# Fitting an antibody to a Vibrio ANR family regulator

The surface this antibody covers is a helix, a short loop and the start of the next helix on an ANR family transcriptional regulator from Vibrio. It mixes hydrophobic side chains with charged ones, most of them basic.

Target sequence: MKTQYLEIAKQASACEQKNHWEQASKLWMQAIELGLGRDKDWAIVRFEFCCKRLGVRPLAFLNAEKQWLKLLSK

Starting antibody Fv: VH: QVQLVQSGAEVKKPGSSVKVSCKASGYTFRRGDIEWVRQAPGQGLEWMGIIDLRLGFTDYNQRFKGRVTITADESTSTAYMELSSLRSEDTAVYYCARDNFFFGYGLDLWGQGTLVTVSS VL: DIVMTQTPLSLSVTPGQPASISCRSSQSLENILGINQLHWYLQKPGQSPQLLIYEVSNRFSGVPDRFSGSGSGTDFTLKISRVEAEDVGVYYCMQTLPFQDTFGQGTKLEIK

In silico complex, binder last:
């Protein structure tokens, strides 16, 4: 969990530095699911920041991705 | 109860500044943004700016750029809006509102408003 | 700058009759998710504004189902299927694309 979290968070941060906001936000979504305590809180903050840069509401983005993932699993 | 309570009405002279406070209670202050909106007498709503404590930024309506400063004190759960170089056209009711950003509900909680009157 | 234009600016309605308010934006309000960033507020007389509809068509908690929203791109509509006395006030549309929110001019709803 901690190692997987750090790997995803590192990739997400790299995407932020390149202004790849959509990819960064999706990586932060994965990090939210892996994180515990402070790590989860941080991933949420970064996800929300990416959403601000994209002009999307965080809950709407999370719901859209959940529906997309359900369709792919069929 | 969940609420935003603003400071009382003010009468100001042209050229001075005003600082309106907005105290949050009944919810975790850090989890929501505070936005400021004003309404001149008989007029519509005008967005002034936002402070986001979780994300660490502020943003302002370009119309007010240079005259508006929005700050917050997390220890007292209070946001502030300061408007400088006041003019008579700044006479308005000033609202603070919570943006429930994570859930995408928009401005779901509003303060009661603060009348600022600018006159000689 | 995204300009929001509401029509009509004033509306007088007999109780029980429908009402319709239009909001037009100077550019598309669609974000990367295909969701239009358009919201509706009601300001009742002597009160602060209150949220009615978020993201075009979603009713906020406690908002009666006689309120509905529709539209996409640059054209949006708020409908009240049967106007009641408590619906009196000024209705605003608001857009929230980055980085500056803007309101329409407002539509005053009165009872005839």
């Amino acid at each position: 969990m901690k190692t997987q979290y750090l790997e995803i968070a590192k990739q997400a941060s790299a995407c932020e530095q390149k202004n790849h906001w959509e990819q960064a936000s999706k990586l932060w979504m994965q990090a939210i699911e892996l994180g515990l305590g402070r790590d989860k809180d941080w991933a949420i903050v970064r996800f929300e920041f990416c959403c601000k840069r994209l002009g999307v509401r965080p809950l709407a983005f999370l719901n859209a991705e959940k529906q997309w993932l359900k369709l792919l699993s069929k | 109860q969940v609420q935003l309570v603003q400071s009382g009405a003010e009468v100001k002279k042209p050229g001075s500044s005003v600082k309106v406070s907005c105290k949050a209670s009944g919810y975790t202050f850090r989890r929501g943004d505070i936005e400021w909106v004003r309404q001149a007498p008989g007029q519509g709503l005008e967005w002034m700016g936002i402070i986001d404590l979780r994300l660490g930024f502020t943003d302002y309506n370009q119309r007010f750029k240079g005259r508006v400063t929005i700050t917050a004190d997390e220890s007292t759960s209070t946001a502030y809006m300061e408007l400088s170089s006041l003019r008579s056209e700044d006479t308005a009711v000033y609202y603070c509102a919570r943006d429930n950003f994570f859930f995408g509900y928009g401005l779901d909680l509003w303060g009661q408003g603060t009348l600022v009157t600018v006159s000689s | 700058d995204i300009v929001m234009t509401q029509t009509p600016l004033s509306l007088s309605v007999t109780p029980g009759q429908p009402a319709s308010i239009s909001c037009r934006s100077s550019q598309s309000l669609e974000n990367i998710l295909g969701i239009n960033q358009l919201h509706w507020y009601l300001q009742k007389p002597g009160q602060s504004p209150q949220l009615l509809i978020y993201e075009v068509s979603n009713r906020f908690s406690g908002v009666p189902d006689r309120f509905s929203g529709s539209g996409s791109g640059t054209d949006f509509t708020l409908k009240i299927s049967r106007v009641e006395a408590e619906d009196v006030g000024v209705y605003y549309c608001m857009q929230t694309l980055p980085f500056q929110d803007t309101f329409g001019q407002g539509t005053k709803l009165e009872i005839k």

All structures and outcomes described here are computed, and none is measured. Antibody residues are marked HC for heavy chain or LC for light chain and are numbered sequentially along each; unmarked residues belong to the target.

At the start, the heavy chain lies across the helix carrying E48 and K52 and reaches over to R57, P58 and L59. The light chain covers the loop at G55 and V56, along with its flanks.

## 1. LC N31L

LC N31L ranks lower than the starting design. In CDR-L1, the asparagine hydrogen-bonds to the backbone of G55 and rests against V56. The mutant has no reliable pose, but a leucine side chain cannot make that bond, which is the likely cost.

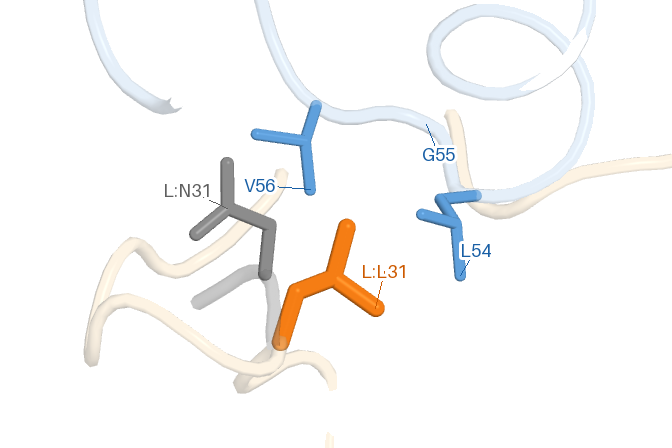
LC N31L beside target L54, G55 and V56, with the old side chain gray, the new one orange and target residues blue. Each close-up shows one of several predicted models, with close polar atoms joined by dashes; the text goes by what most predictions agree on, which may be fewer bonds.

## 2. LC E55R

Reversing a CDR-L2 charge with LC E55R also ranks lower. The glutamate only grazes R57 and A60, and the arginine's placement is uncertain. A positive charge near R57 is plausibly repelled.

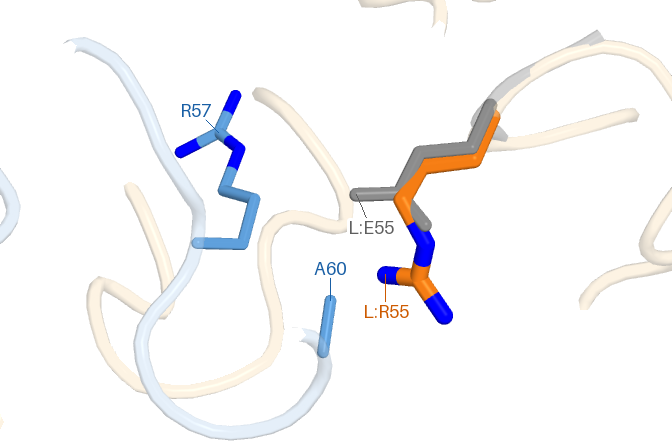
LC E55R, overlaid on the earlier design's pose, with target R57 and A60.

## 3. HC L55Y, HC D99E and HC F101Q

The candidate combining HC L55Y, HC D99E and HC F101Q ranks lower than the start. HC L55 in CDR-H2 originally lies against V45, E48, F49 and K52. In CDR-H3, HC D99 forms a salt bridge with R57, while HC F101 meets C51, K52 and P58. No dependable pose emerges, and the mutations' effects cannot be separated.

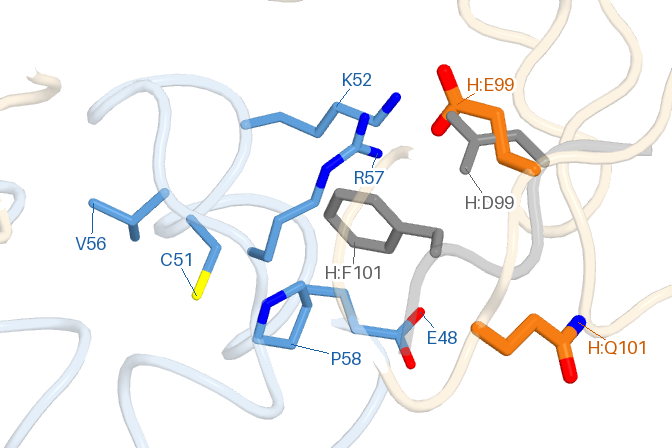
HC F101Q and HC D99E, overlaid on the earlier pose, near target C51, K52, R57 and P58.

## 4. LC N31F

With LC N31F, the design again ranks lower. Where the ring settles is unclear, but like leucine it gives up the hydrogen bond to G55. Together these candidates suggest that hydrophobic surface cannot replace that polar contact.

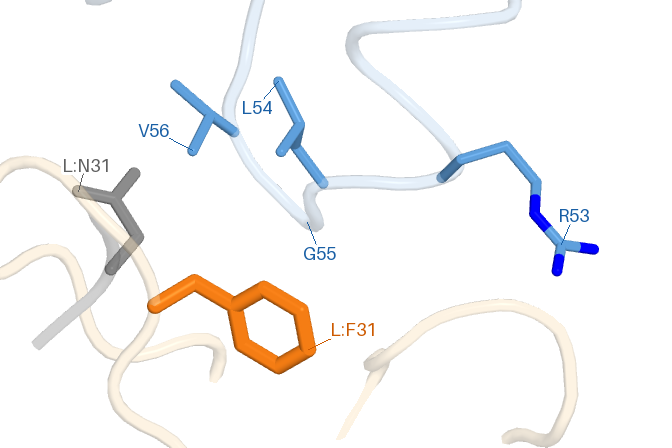
LC N31F beside target R53, L54, G55 and V56.

## 5. HC F101D

HC F101D ranks higher and becomes the best design so far. The ring's contacts with C51, K52 and P58 give way to a salt bridge with K52, and HC D52 also comes against that lysine. Since HC D33 already pairs with K52, the gain probably comes from building an acidic pocket around its positive charge.

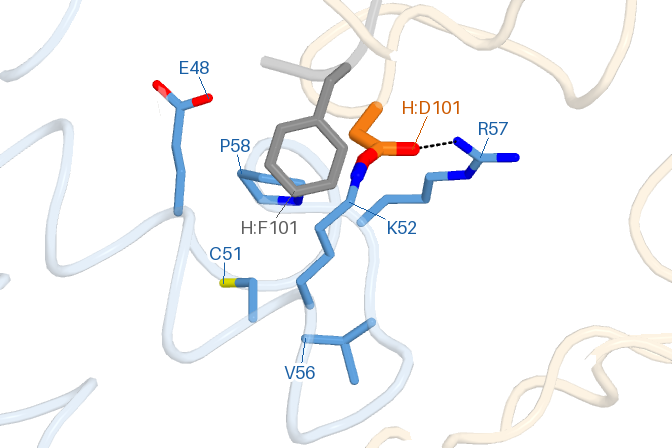
HC F101D among target E48, C51, K52, R57 and P58.

## 6. HC L55I, HC F103L and LC P98Y

Added to the HC F101D design, HC L55I, HC F103L and LC P98Y rank far lower. Beforehand, HC L55 covers V45, E48, F49 and K52, HC F103 touches L59 and L72, and LC P98 in CDR-L3 sits against R53, L54 and G55. The new complex cannot be placed with confidence, so no single mutation can be blamed.

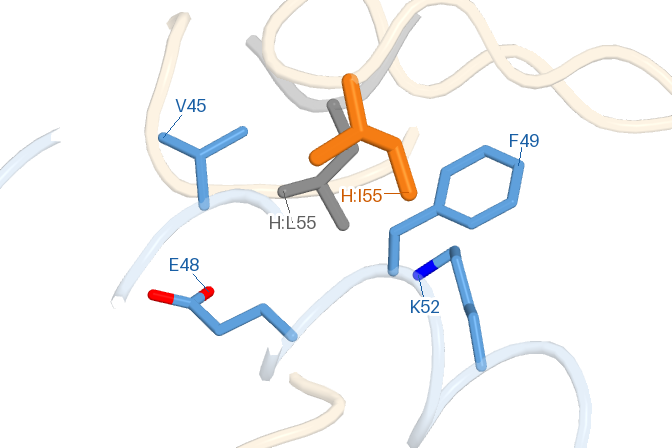
HC L55I, overlaid on the earlier pose, with target V45, E48, F49 and K52.

## 7. HC L53P

HC L53P ranks far lower than the best design so far. The leucine has no lasting target contact and the mutant's pose is unresolved, so contacts offer no explanation. Proline may distort CDR-H2, where the neighbouring HC D52 and HC R54 do engage the target.

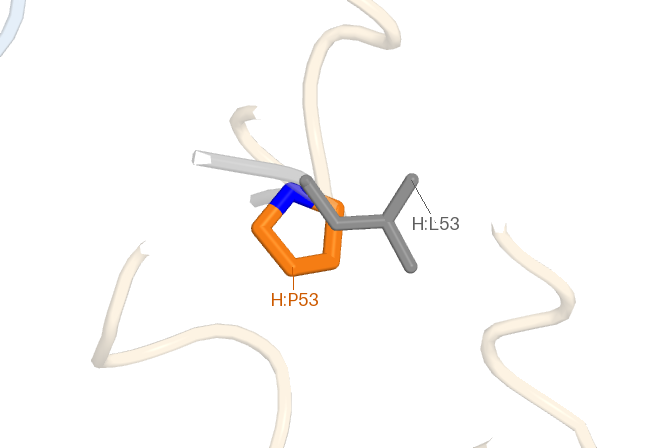
HC L53P, with no target residue close enough to draw.

## 8. LC L33M

The LC L33M candidate ranks far lower. This CDR-L1 leucine nestles against V56, A60 and F61, whereas the methionine variant finds no convincing pose. Both side chains are hydrophobic, so the patch may prefer leucine's branched shape to a longer, more flexible chain.

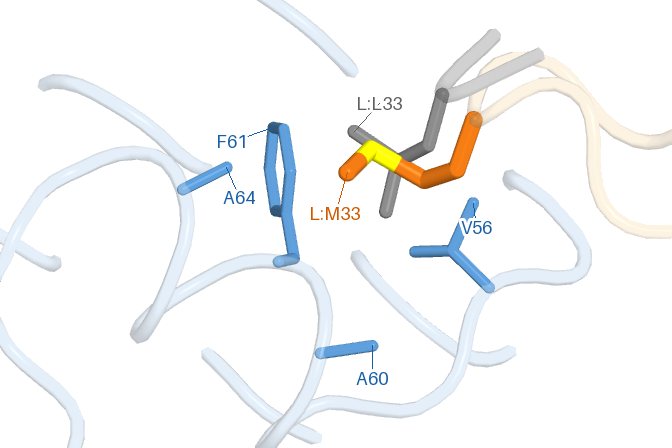
LC L33M against target V56, A60, F61 and A64.

## 9. HC D101F, HC F102L and HC G106F

Together, HC D101F, HC F102L and HC G106F rank far lower. The reversion removes the aspartate's bridge to K52, leucine replaces a ring touching E48, P58, L62 and L71, and a bulky group replaces a glycine that skims R57. The resulting pose is uncertain. Candidate 5 suggests that the reversion contributes, though the other mutations may too.

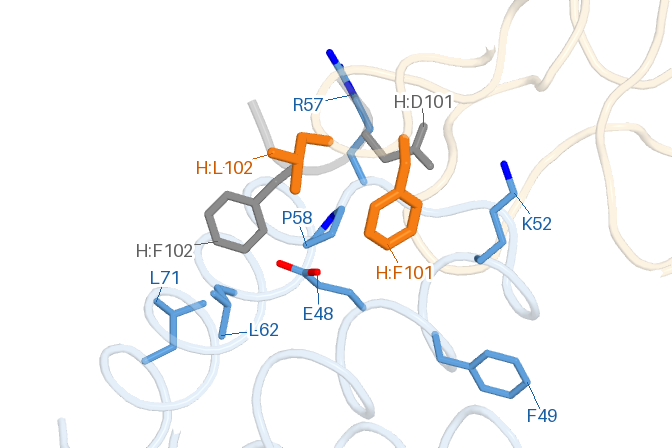
HC F102L and HC D101F near target E48, K52, R57, P58, L62 and L71.

## 10. HC R54N

HC R54N ranks far lower as well. The CDR-H2 arginine forms a salt bridge with E48, while the shorter, neutral asparagine only brushes V45 and E48. R57 also switches partners, from HC D99 to LC E55. Arginine's charge and reach appear to help hold the heavy chain in position.

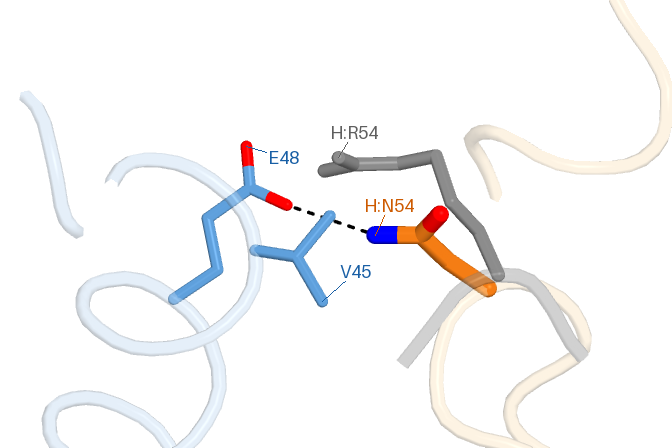
HC R54N beside target V45 and E48.

## 11. HC D101L

Introducing HC D101L gives a candidate that ranks far lower. It has no trustworthy pose, and leucine cannot keep the salt bridge to K52. Aspartate now outranks both phenylalanine and leucine here, which points to charge as the useful property.

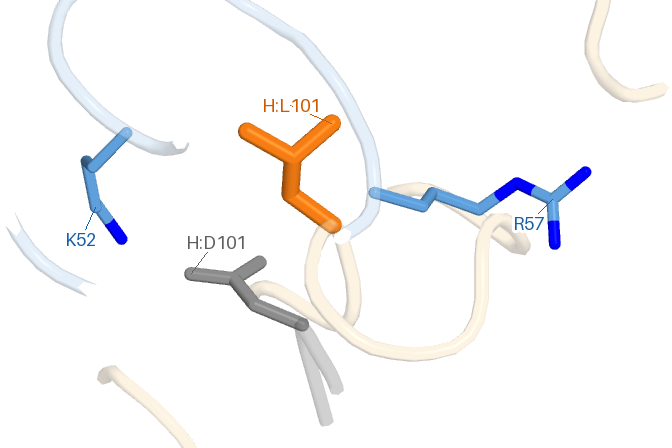
HC D101L with target K52 and R57.

## 12. HC D99W

HC D99W likewise ranks far lower. A large neutral ring replaces the acid paired with R57. Lost charge and crowding in CDR-H3 are both plausible causes, and there is no settled pose to distinguish them.

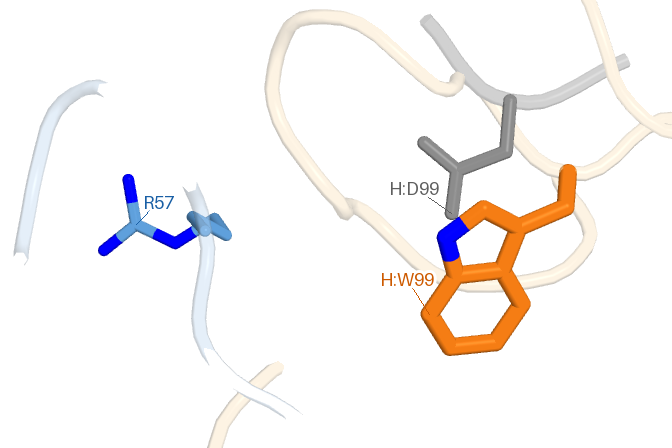
HC D99W near target R57.

## 13. HC D99N

The HC D99N mutation ranks lower. Asparagine keeps roughly the size of aspartate but holds no stable target contact, and R57 turns to LC E55. HC F102 also leaves E48 and L62, and HC F103 leaves L59. The negative charge itself seems to matter, perhaps by steadying CDR-H3 against the target.

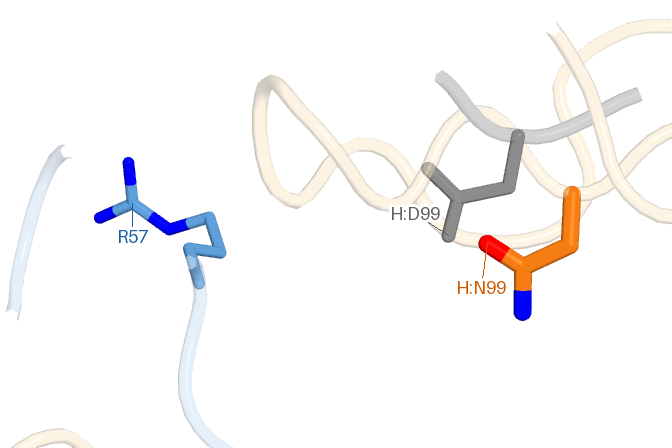
HC D99N near target R57.

## 14. HC F102E

With HC F102E, the candidate ranks lower. The ring lies against E48, P58, L62 and L71, whereas glutamate makes only glancing contact with R57 and L59. R57 again trades HC D99 for LC E55, HC D52 leaves K52, and HC F103 leaves L59. An acid probably suits this largely nonpolar spot poorly, even though one is favored next door.

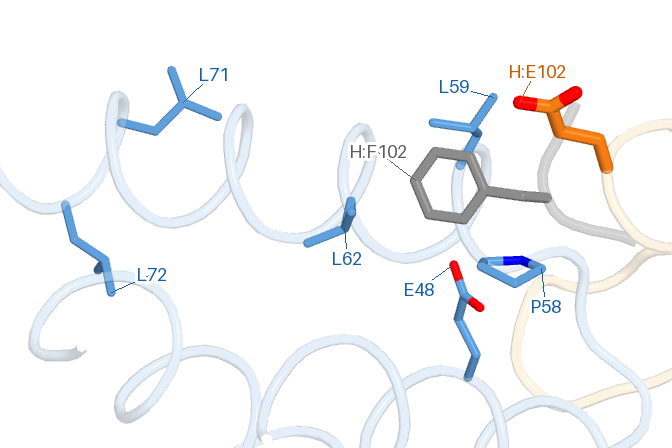
HC F102E among target E48, P58, L59, L62, L71 and L72.

## 15. LC D101Y

LC D101Y ranks higher, joining HC F101D in the best design so far. Neither side chain at this CDR-L3 position keeps contact with the target, so the effect looks indirect. Elsewhere, HC D59 gains a salt bridge with R53 and LC F99 meets K52, while HC F102 loses L62. The tyrosine may alter how the antibody's loops sit together.

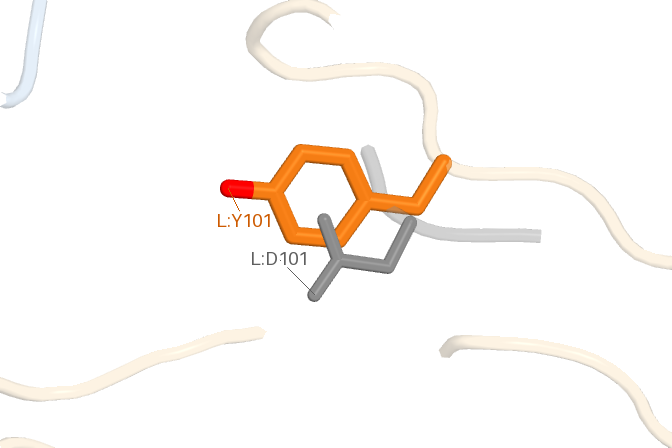
LC D101Y, with no target residue near enough to show.

## 16. HC L55I, HC G106S and LC E55R

On this new background, HC L55I, HC G106S and LC E55R rank far lower. Isoleucine keeps V45 and E48 and exchanges F49 for K52, while the other mutated positions lose their faint contact with R57. HC Y105 now reaches R57, but HC D101 loses its bridge to K52, LC N31 leaves V56, and LC I32 leaves E22. These losses may explain the drop, but cannot be assigned to one mutation.

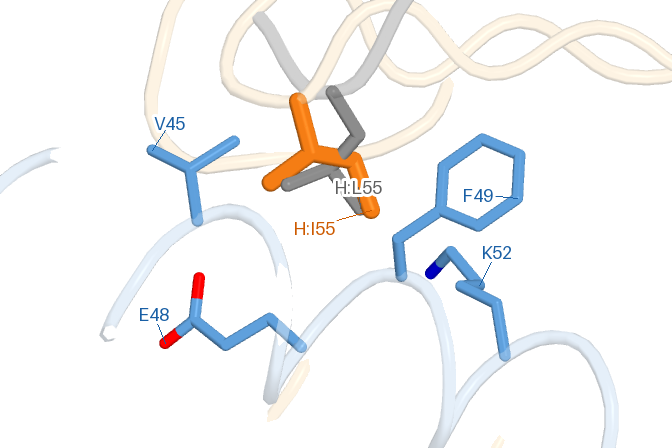
HC L55I against target V45, E48, F49 and K52.

## 17. HC L53P

Tried with LC D101Y present, HC L53P ranks lower than the best design so far. Neither leucine nor proline engages the target, but their neighbours shift: HC D52 loses its salt bridge and packing with K52, and HC L55 leaves E48. New contacts form from HC R54 to V45 and HC L55 to W42, and HC D99 bridges to K52. This fits the idea that proline reshapes CDR-H2 unfavorably.

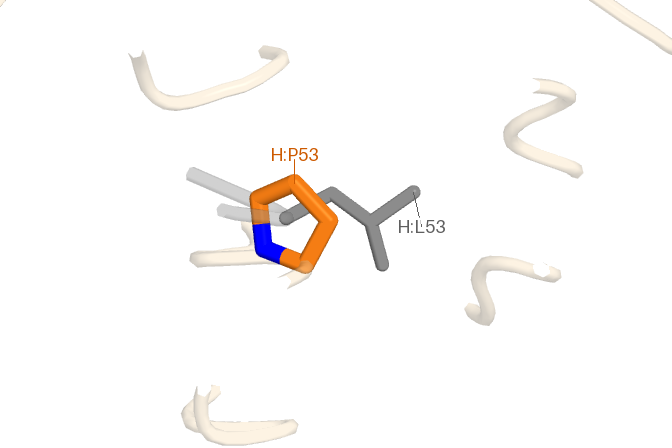
HC L53P, with no target residue within drawing distance.

## 18. HC L55I, HC F103L and LC P98Y

Tried with LC D101Y present, HC L55I, HC F103L and LC P98Y rank higher and are kept. Isoleucine again exchanges F49 for K52 while retaining V45 and E48. HC position 103 has no persistent contact before or after, and LC Y98 gives up the proline's contacts with R53, L54 and G55. Elsewhere, HC D101 gains a bridge to R57, LC I32 reaches F61, and LC Q37 meets G55.

No single mutation can take the credit. The same set ranks far lower in candidate 6, which lacks only LC D101Y, so its predicted benefit depends on that background.

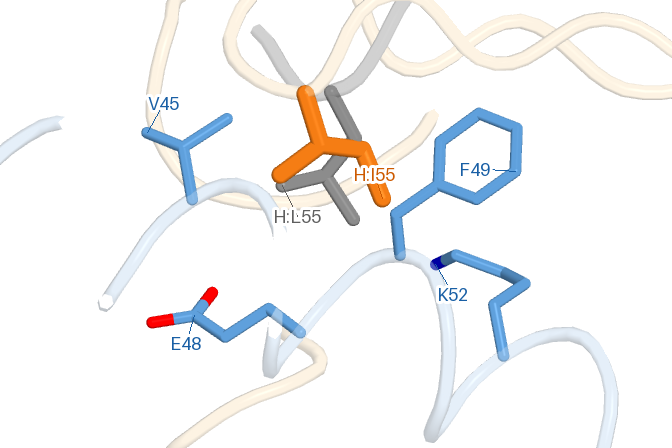
HC L55I beside target V45, E48, F49 and K52.

## The final design

Candidate 18 is the best overall, carrying HC L55I, HC F101D, HC F103L, LC P98Y and LC D101Y. It ranks far higher than the start, and its interface is predicted with moderate confidence.

Final sequence: VH: QVQLVQSGAEVKKPGSSVKVSCKASGYTFRRGDIEWVRQAPGQGLEWMGIIDLRIGFTDYNQRFKGRVTITADESTSTAYMELSSLRSEDTAVYYCARDNDFLGYGLDLWGQGTLVTVSS VL: DIVMTQTPLSLSVTPGQPASISCRSSQSLENILGINQLHWYLQKPGQSPQLLIYEVSNRFSGVPDRFSGSGSGTDFTLKISRVEAEDVGVYYCMQTLYFQYTFGQGTKLEIK

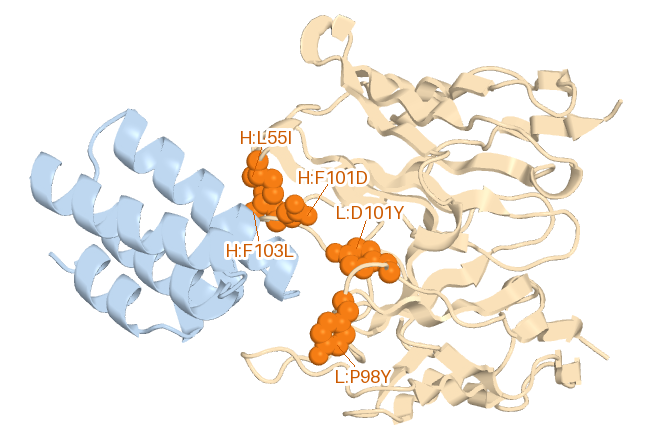
The whole final complex, with the target pale blue, the binder pale orange and side chains that differ from the start as orange spheres.

## What this target wants from a binder

The predictions favor acids facing the target's basic residues: HC D33, HC D52 and HC D101 around K52, HC D99 and HC D101 at R57, and HC D59 at R53. E48 calls for the opposite charge, supplied by the long side chain of HC R54. The loop backbone at G55 favors a small hydrogen-bonding partner, LC N31.

Hydrophobic side chains frame these polar contacts. HC I55 and HC F57 lie along the helix from V45 to R53, LC F99 flanks K52, and the ring of HC F102 covers P58. The branched LC I32 and LC L33 cover the patch formed by L54, V56, A60 and F61.

The predictions disfavor removing the charge from HC R54, HC D99 or HC D101, making LC N31 hydrophobic, or making HC F102 acidic. They also count against proline at HC 53, methionine at LC 33 and arginine at LC 55. Residues that do not touch the target can still change the ranking, so a combination is best judged in the background that will carry it.